User: The binder, a 67-residue minibinder, covers a largely helical face of a bacterial esterase, bordered by loops and a strand.

Target: MAKIWFHDVDLDRMNKMSQKTLVTHLGIQLTNMTEDTLEGTMPVDERTFQPARLLHGGASCVLAETLGSIAANMCIDTNEKMAVGQHIEATHIRSATKGHVRGVAKNIYMGKSTQTWRIEIYNDDNKLICDSKIIMAIVNKSSKTTA

Starting binder: SDLDDYTEGEVSIMINVIYQMARRYGTKEEILEFAEILEEYLERNPPSEALRSNIEWIIEQLKGLVQ

Predicted complex (target, then binder):
Amino acid sequence: MAKIWFHDVDLDRMNKMSQKTLVTHLGIQLTNMTEDTLEGTMPVDERTFQPARLLHGGASCVLAETLGSIAANMCIDTNEKMAVGQHIEATHIRSATKGHVRGVAKNIYMGKSTQTWRIEIYNDDNKLICDSKIIMAIVNKSSKTTA
Amino acid sequence: SDLDDYTEGEVSIMINVIYQMARRYGTKEEILEFAEILEEYLERNPPSEALRSNIEWIIEQLKGLVQ
Repeated sequence: MAKIWFHDVDLDRMNKMSQKTLVTHLGIQLTNMTEDTLEGTMPVDERTFQPARLLHGGASCVLAETLGSIAANMCIDTNEKMAVGQHIEATHIRSATKGHVRGVAKNIYMGKSTQTWRIEIYNDDNKLICDSKIIMAIVNKSSKTTA
Repeated sequence: SDLDDYTEGEVSIMINVIYQMARRYGTKEEILEFAEILEEYLERNPPSEALRSNIEWIIEQLKGLVQ
């Protein structure tokens, strides 16, 4: 399977950068890349719990969108273009109460105007807890029509 | 600890992602803080024209969100 990545990145540096930003308070870590996948983890703890101390479905959606958005932007010339989240859907299959969850973003479609990524999220026992899909729109940065 | 230690490719990916998250979930204060971080990066670093243009566009979009 052909390598889809436009960028050559260091996941440890990417993790350090994201820890310093306001938008990744959930402890998400990028852990692995293959030719067409990006993987990351997220803790199941006070940062990601809903009030009943189960992994919040919203936190799973943030993990999915984060992995899909990073993966999509890694596939394009970010000097000229941006991949913007257009649509996300998620099916919550199983609860999680401790440990970590692992998300795997796999490319489904790589087009000039859109990309589709599937993000499957697993618990420590490798049981599926969330199945999701994100559509990323590819827009030009010099355009004032995107918002 | 800040954007100065990263390649331009790494910066460009992450500012795109952070912009989207800030637009969707950010408070007015968080959006302005991110714009300030980007302005400071431009002052300390003479980036390529492409990255400068990218960052300037994002700063403009962020400020537009809080008008």

Reply: All structures and binding effects here are computed, not measured, and reflect how a prediction model judges the interface. Each mutant changes the reference, the best binder so far, and is compared with it.

User: Binder L51, in helix 3, grazes target N79. In which direction does L51H push binding?

Reply: Nowhere; predicted binding stays put. Histidine also only skims N79, so this position seems peripheral.

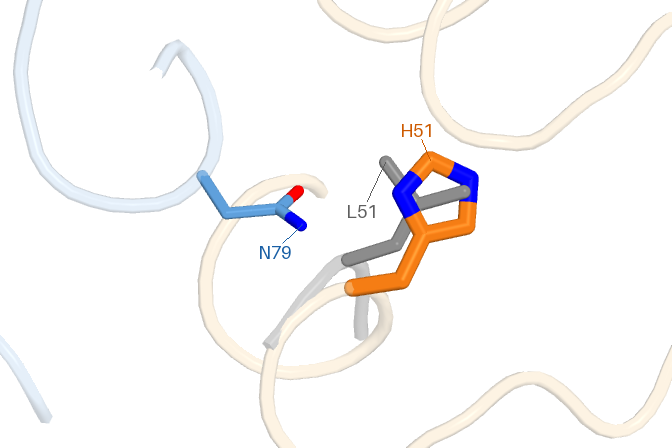
L51H beside target N79, with the old side chain gray, the new one orange and target residues blue. These views use one predicted model apiece and draw its polar contacts as dashes; the text goes by what most predictions agree on, which may be fewer bonds.

User: Binder E60, also in helix 3, has no lasting contact. How would binding shift with E60Y?

Reply: It would probably not shift. Tyrosine finds no stable partner either.

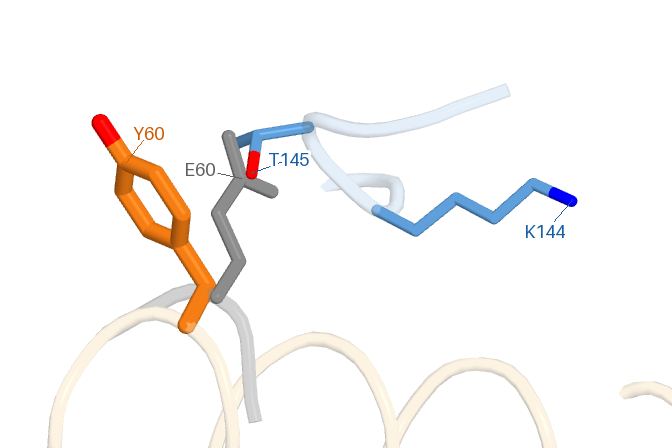
E60Y with target K144 and T145.

User: Binder E10 and R24, in helix 1, form salt bridges with target R13 and E65, and binder N54 hydrogen-bonds to target T78 and K141. Tell me plainly whether E10R+R24L+N54Q+E60L helps or harms.

Reply: It harms predicted binding greatly, and the model cannot place the binder reliably. Reversing one charge and removing another probably breaks both bridges, though no change is isolated.

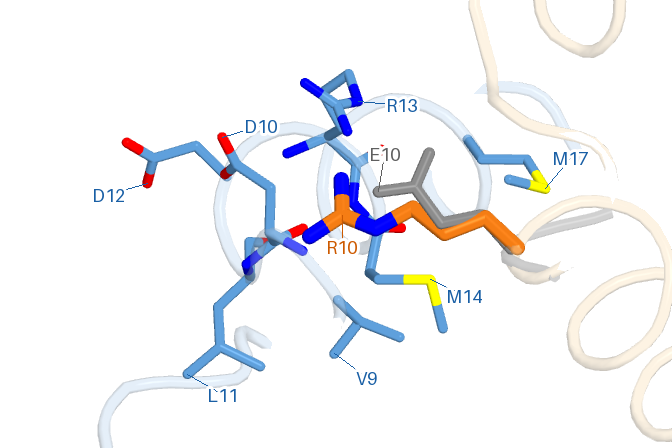
E10R, laid onto the earlier design's pose, near target V9, D10, R13 and M14.

User: Binder R24 also hydrogen-bonds to the backbone of target G85. What's the verdict on R24K alone?

Reply: Favourable: predicted binding improves, and this becomes the reference. Lysine keeps the E65 bridge but loses the G85 bond, so the contacts don't explain the gain.

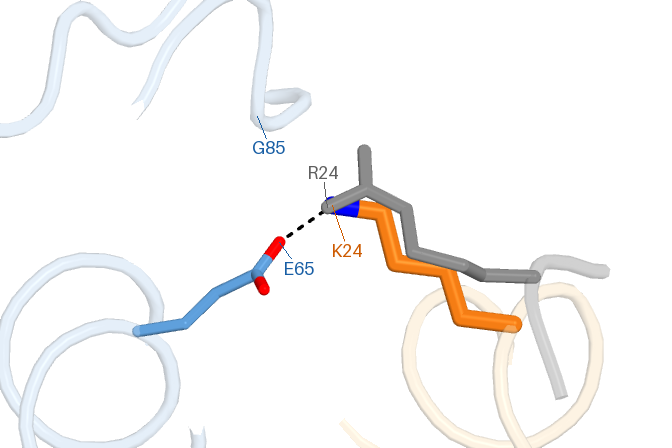
R24K with target E65 and G85.

User: Binder Q20 lies against target M82 and V84, and binder A22 grazes target V23. In helix 2, E30 hydrogen-bonds to target H25 and I37 touches target T21. Which way does Q20E+A22T+E30N+I37L push binding?

Reply: Neither way, by prediction. Glutamate keeps the V84 contact, while the other three only brush target L22 or K20. The lost contacts seem dispensable.

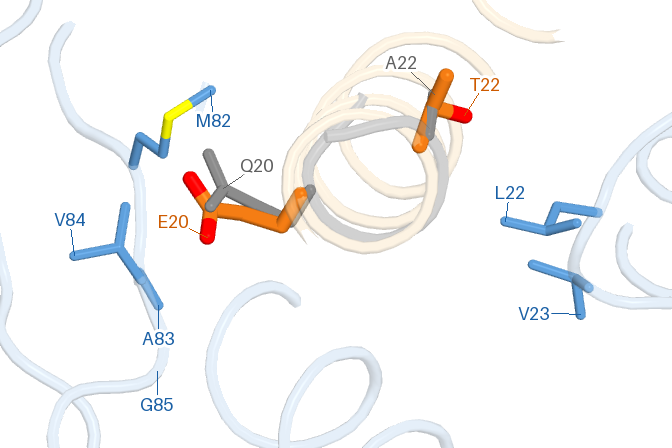
Q20E and A22T with target L22, V23, M82 and V84.

User: Binder Y6, in the opening loop, rests on target R13 and M17 and hydrogen-bonds to the latter's backbone. How would Y6F shift binding?

Reply: Probably not at all. The ring keeps both neighbours and adds target K16, suggesting that the hydroxyl is expendable.

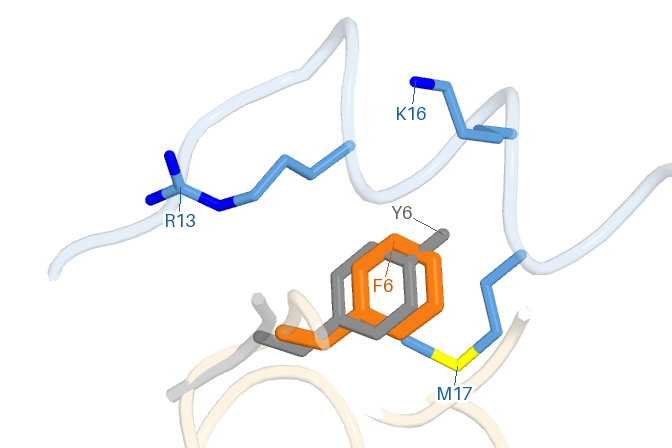
Y6F with target R13, K16 and M17.

User: In helix 1, I18 touches target T21, and M21 skims target V23, T24, V62 and T66. Does I18M+M21F help or harm?

Reply: Neither, really, in the prediction. Methionine keeps the T21 contact and phenylalanine settles against target E65 and T66. This patch apparently accepts different hydrophobic shapes.

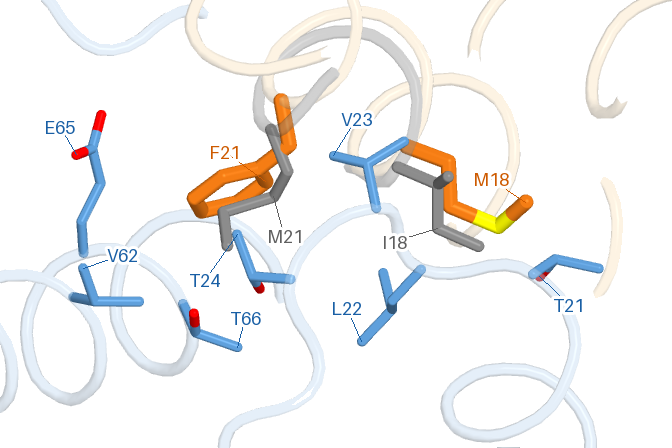
I18M and M21F with target T21, V23, E65 and T66.

User: Binder D2, in the opening loop, just reaches target K20. What's the verdict on D2G?

Reply: Neutral. Predicted binding is unchanged. Glycine stays marginally in touch, so the acid probably contributes little.

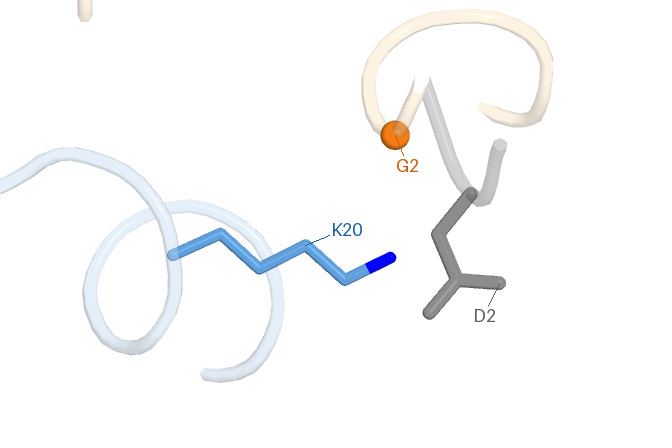
D2G, with the old binder laid onto the new pose, beside target K20.

User: Binder A22 grazes target V23, while N54, in helix 3, bonds to the backbone of target T78 and leans on target K141. Where does A22L+N54Q push binding?

Reply: Downward, by prediction. Leucine finds no partner. Glutamine hydrogen-bonds to K141 but gives up T78, and binder N16 loses its own K141 bond. The longer amide may upset this polar network, though A22L could share the blame.

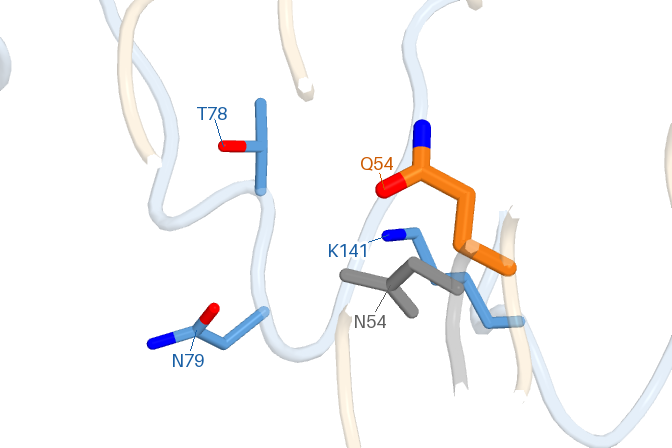
N54Q with target T78, N79 and K141.

User: Binder D5 skims target R13. Binder E10 bridges to R13, bonds to the backbone of target D10 and touches target V9 and M14. How would D5F+E10Y shift binding?

Reply: It would likely weaken a great deal. Phenylalanine makes no lasting contact. Tyrosine fits against the same patch and target M17, but forms neither the bridge nor the backbone bond. Both changes remove acids near R13, which plausibly explains the drop.

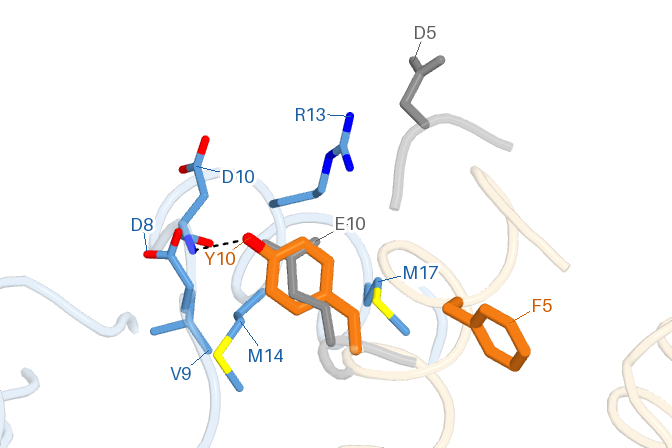
D5F and E10Y with target V9, D10, R13 and M14.

User: Binder V17, midway along helix 1, sits on target S69 and I70. Binder M21 has only light contacts, E30 bonds to target H25, and E49 has no partner. Does V17S+M21F+E30Q+E49Y help or harm?

Reply: It harms predicted binding severely. Serine hydrogen-bonds to S69 but leaves I70. Phenylalanine meets target V23 and V62, glutamine meets target L22, and tyrosine stays free. Since M21F and another amide at 30 are tolerated in other mutants, losing valine's hydrophobic contact is the leading suspect.

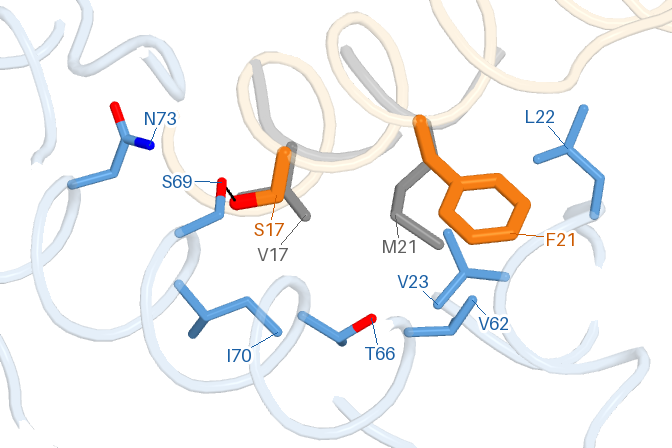
V17S and M21F with target V23, V62, S69 and I70.

User: In helix 1, N16 hydrogen-bonds to target N73 and K141 and touches target M82, while Y25 touches target V62 and bonds to target E65. What's the verdict on N16Q+Y25F?

Reply: Unfavourable, with weaker predicted binding. Glutamine keeps its partners and adds target T78 and the K81 backbone, but phenylalanine loses hold of the target. The missing hydroxyl is the likelier cause, though it isn't tested alone.

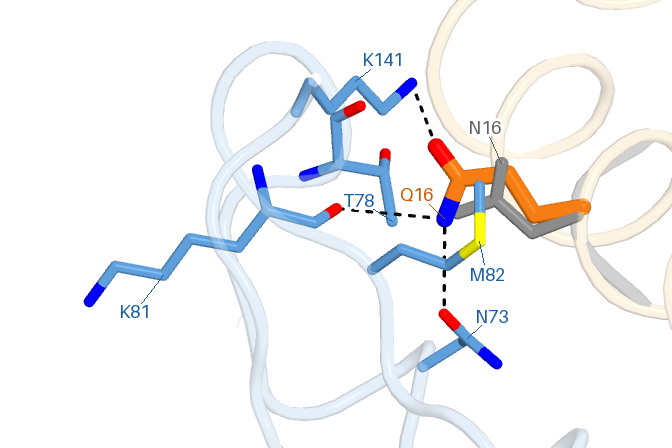
N16Q with target N73, T78, K81, M82 and K141.

User: Binder D2 and L3 graze target K20 and M17, and Y6 rests on target R13 and M17. Binder I13, in helix 1, nestles among target H7, M14, N73 and M74. Which way does D2P+L3E+Y6F+I13V push binding?

Reply: Upward, by prediction, making this the reference. Proline and glutamate stay clear of the target, while phenylalanine and valine keep their neighbours. Binder D4 gains a salt bridge to target K16. Y6F alone is neutral, so valine's fit or an altered loop may be responsible.

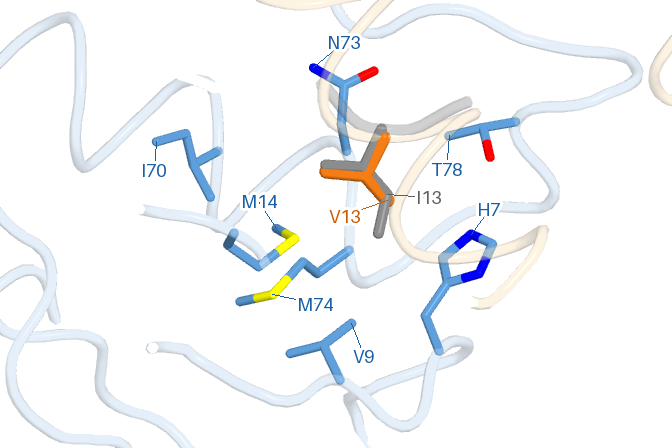
I13V with target H7, M14, N73 and M74.

User: How would binding shift with D4N, at the residue bridging to target K16?

Reply: It would probably hold steady. Asparagine loses the contact, so that bridge is unlikely to explain the previous gain.

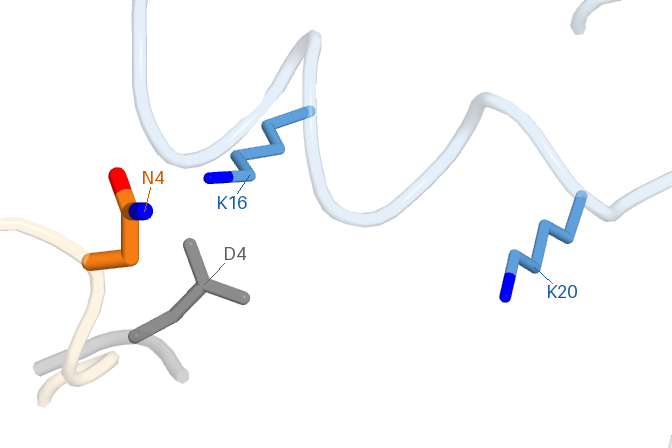
D4N with target K16 and K20.

User: Binder K24 pairs with target E65. Does K24R help or harm?

Reply: Neither, by prediction. Arginine keeps the bridge and lies against E65. Lysine's earlier advantage doesn't recur in this background, and the contacts don't say why.

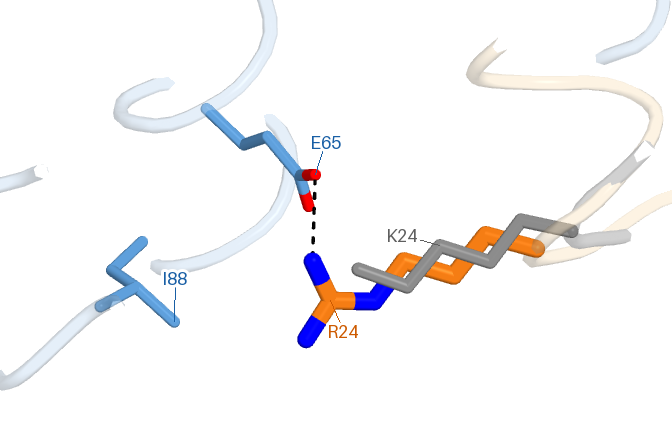
K24R with target E65 and I88.

User: Binder V13 sits among target H7, M14, N73 and M74, and binder E30 touches target L22 and bonds to target H25. What's the verdict on V13S+E30S?

Reply: Unfavourable: predicted binding weakens. S13 keeps only a hydrogen bond to H7, and S30 moves to target V23. A small polar residue probably leaves the methionine-lined pocket underfilled, although E30S may contribute.

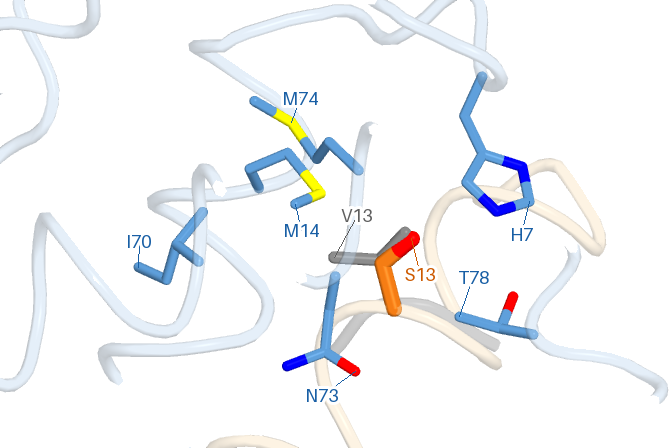
V13S with target H7, M14, N73 and M74.

User: In helix 1, G9 skims target H7, and Q20 lies against target M82 and V84. In which direction does G9S+Q20D push binding?

Reply: Upward, in the prediction, so both changes are kept. Serine touches and hydrogen-bonds to H7. Aspartate keeps V84 and bonds to the backbone of target G85, despite the like charge of target E65 nearby. Binder K24 also bonds to G85. These added bonds may explain the gain, but neither change is isolated.

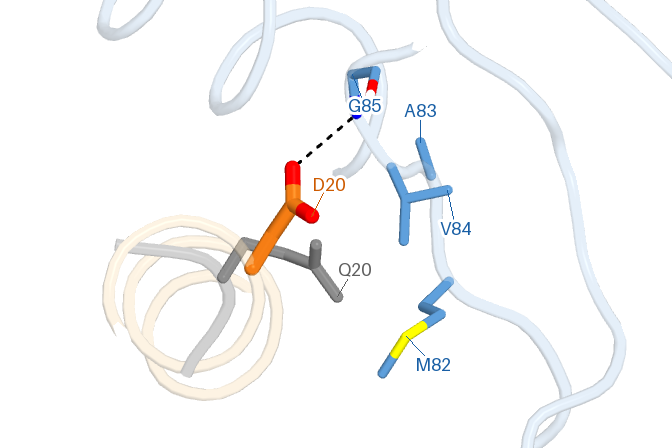
Q20D with target M82, A83, V84 and G85.

User: Which design is best overall?

Reply: That one, carrying D2P+L3E+Y6F+G9S+I13V+Q20D+R24K. It is predicted to bind far better than the start, with a confidently modelled interface.

Final binder: SPEDDFTESEVSVMINVIYDMARKYGTKEEILEFAEILEEYLERNPPSEALRSNIEWIIEQLKGLVQ

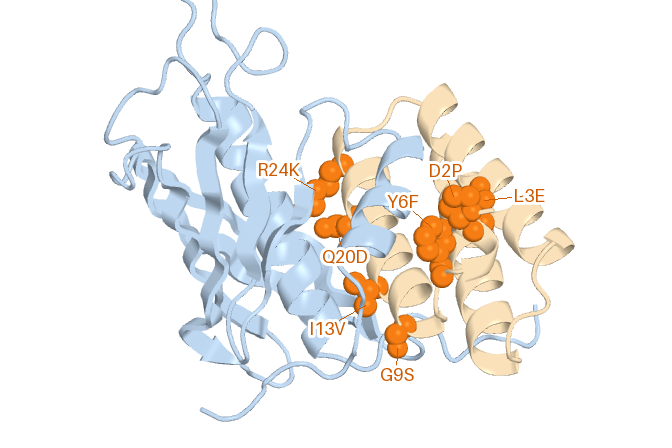
The whole final complex, with the target pale blue, the binder pale orange and side chains that differ from the start as orange spheres.

User: What does this target want from a binder?

Reply: The predictions favor an interface carried by helix 1, though much of the evidence comes from combined changes. Its core is hydrophobic: valine at binder positions 13 and 17 and methionine at 14, covering target M14, I70 and M74. Charges flank it, with an acid at 10 for target R13 and lysine or arginine at 24 for target E65, which the hydroxyl of binder Y25 also engages.

Around these, they favor an aromatic ring at 6, serine at 9 together with aspartate at 20, and asparagines at 16 and 54 for target N73, T78 and K141. Binder positions 2, 4, 51 and 60 look tolerant. The changes to avoid are those found in mutants with weaker predicted binding, chiefly serine at 13 or 17, loss of the acid at 10 or the hydroxyl at 25, and a longer amide at 54.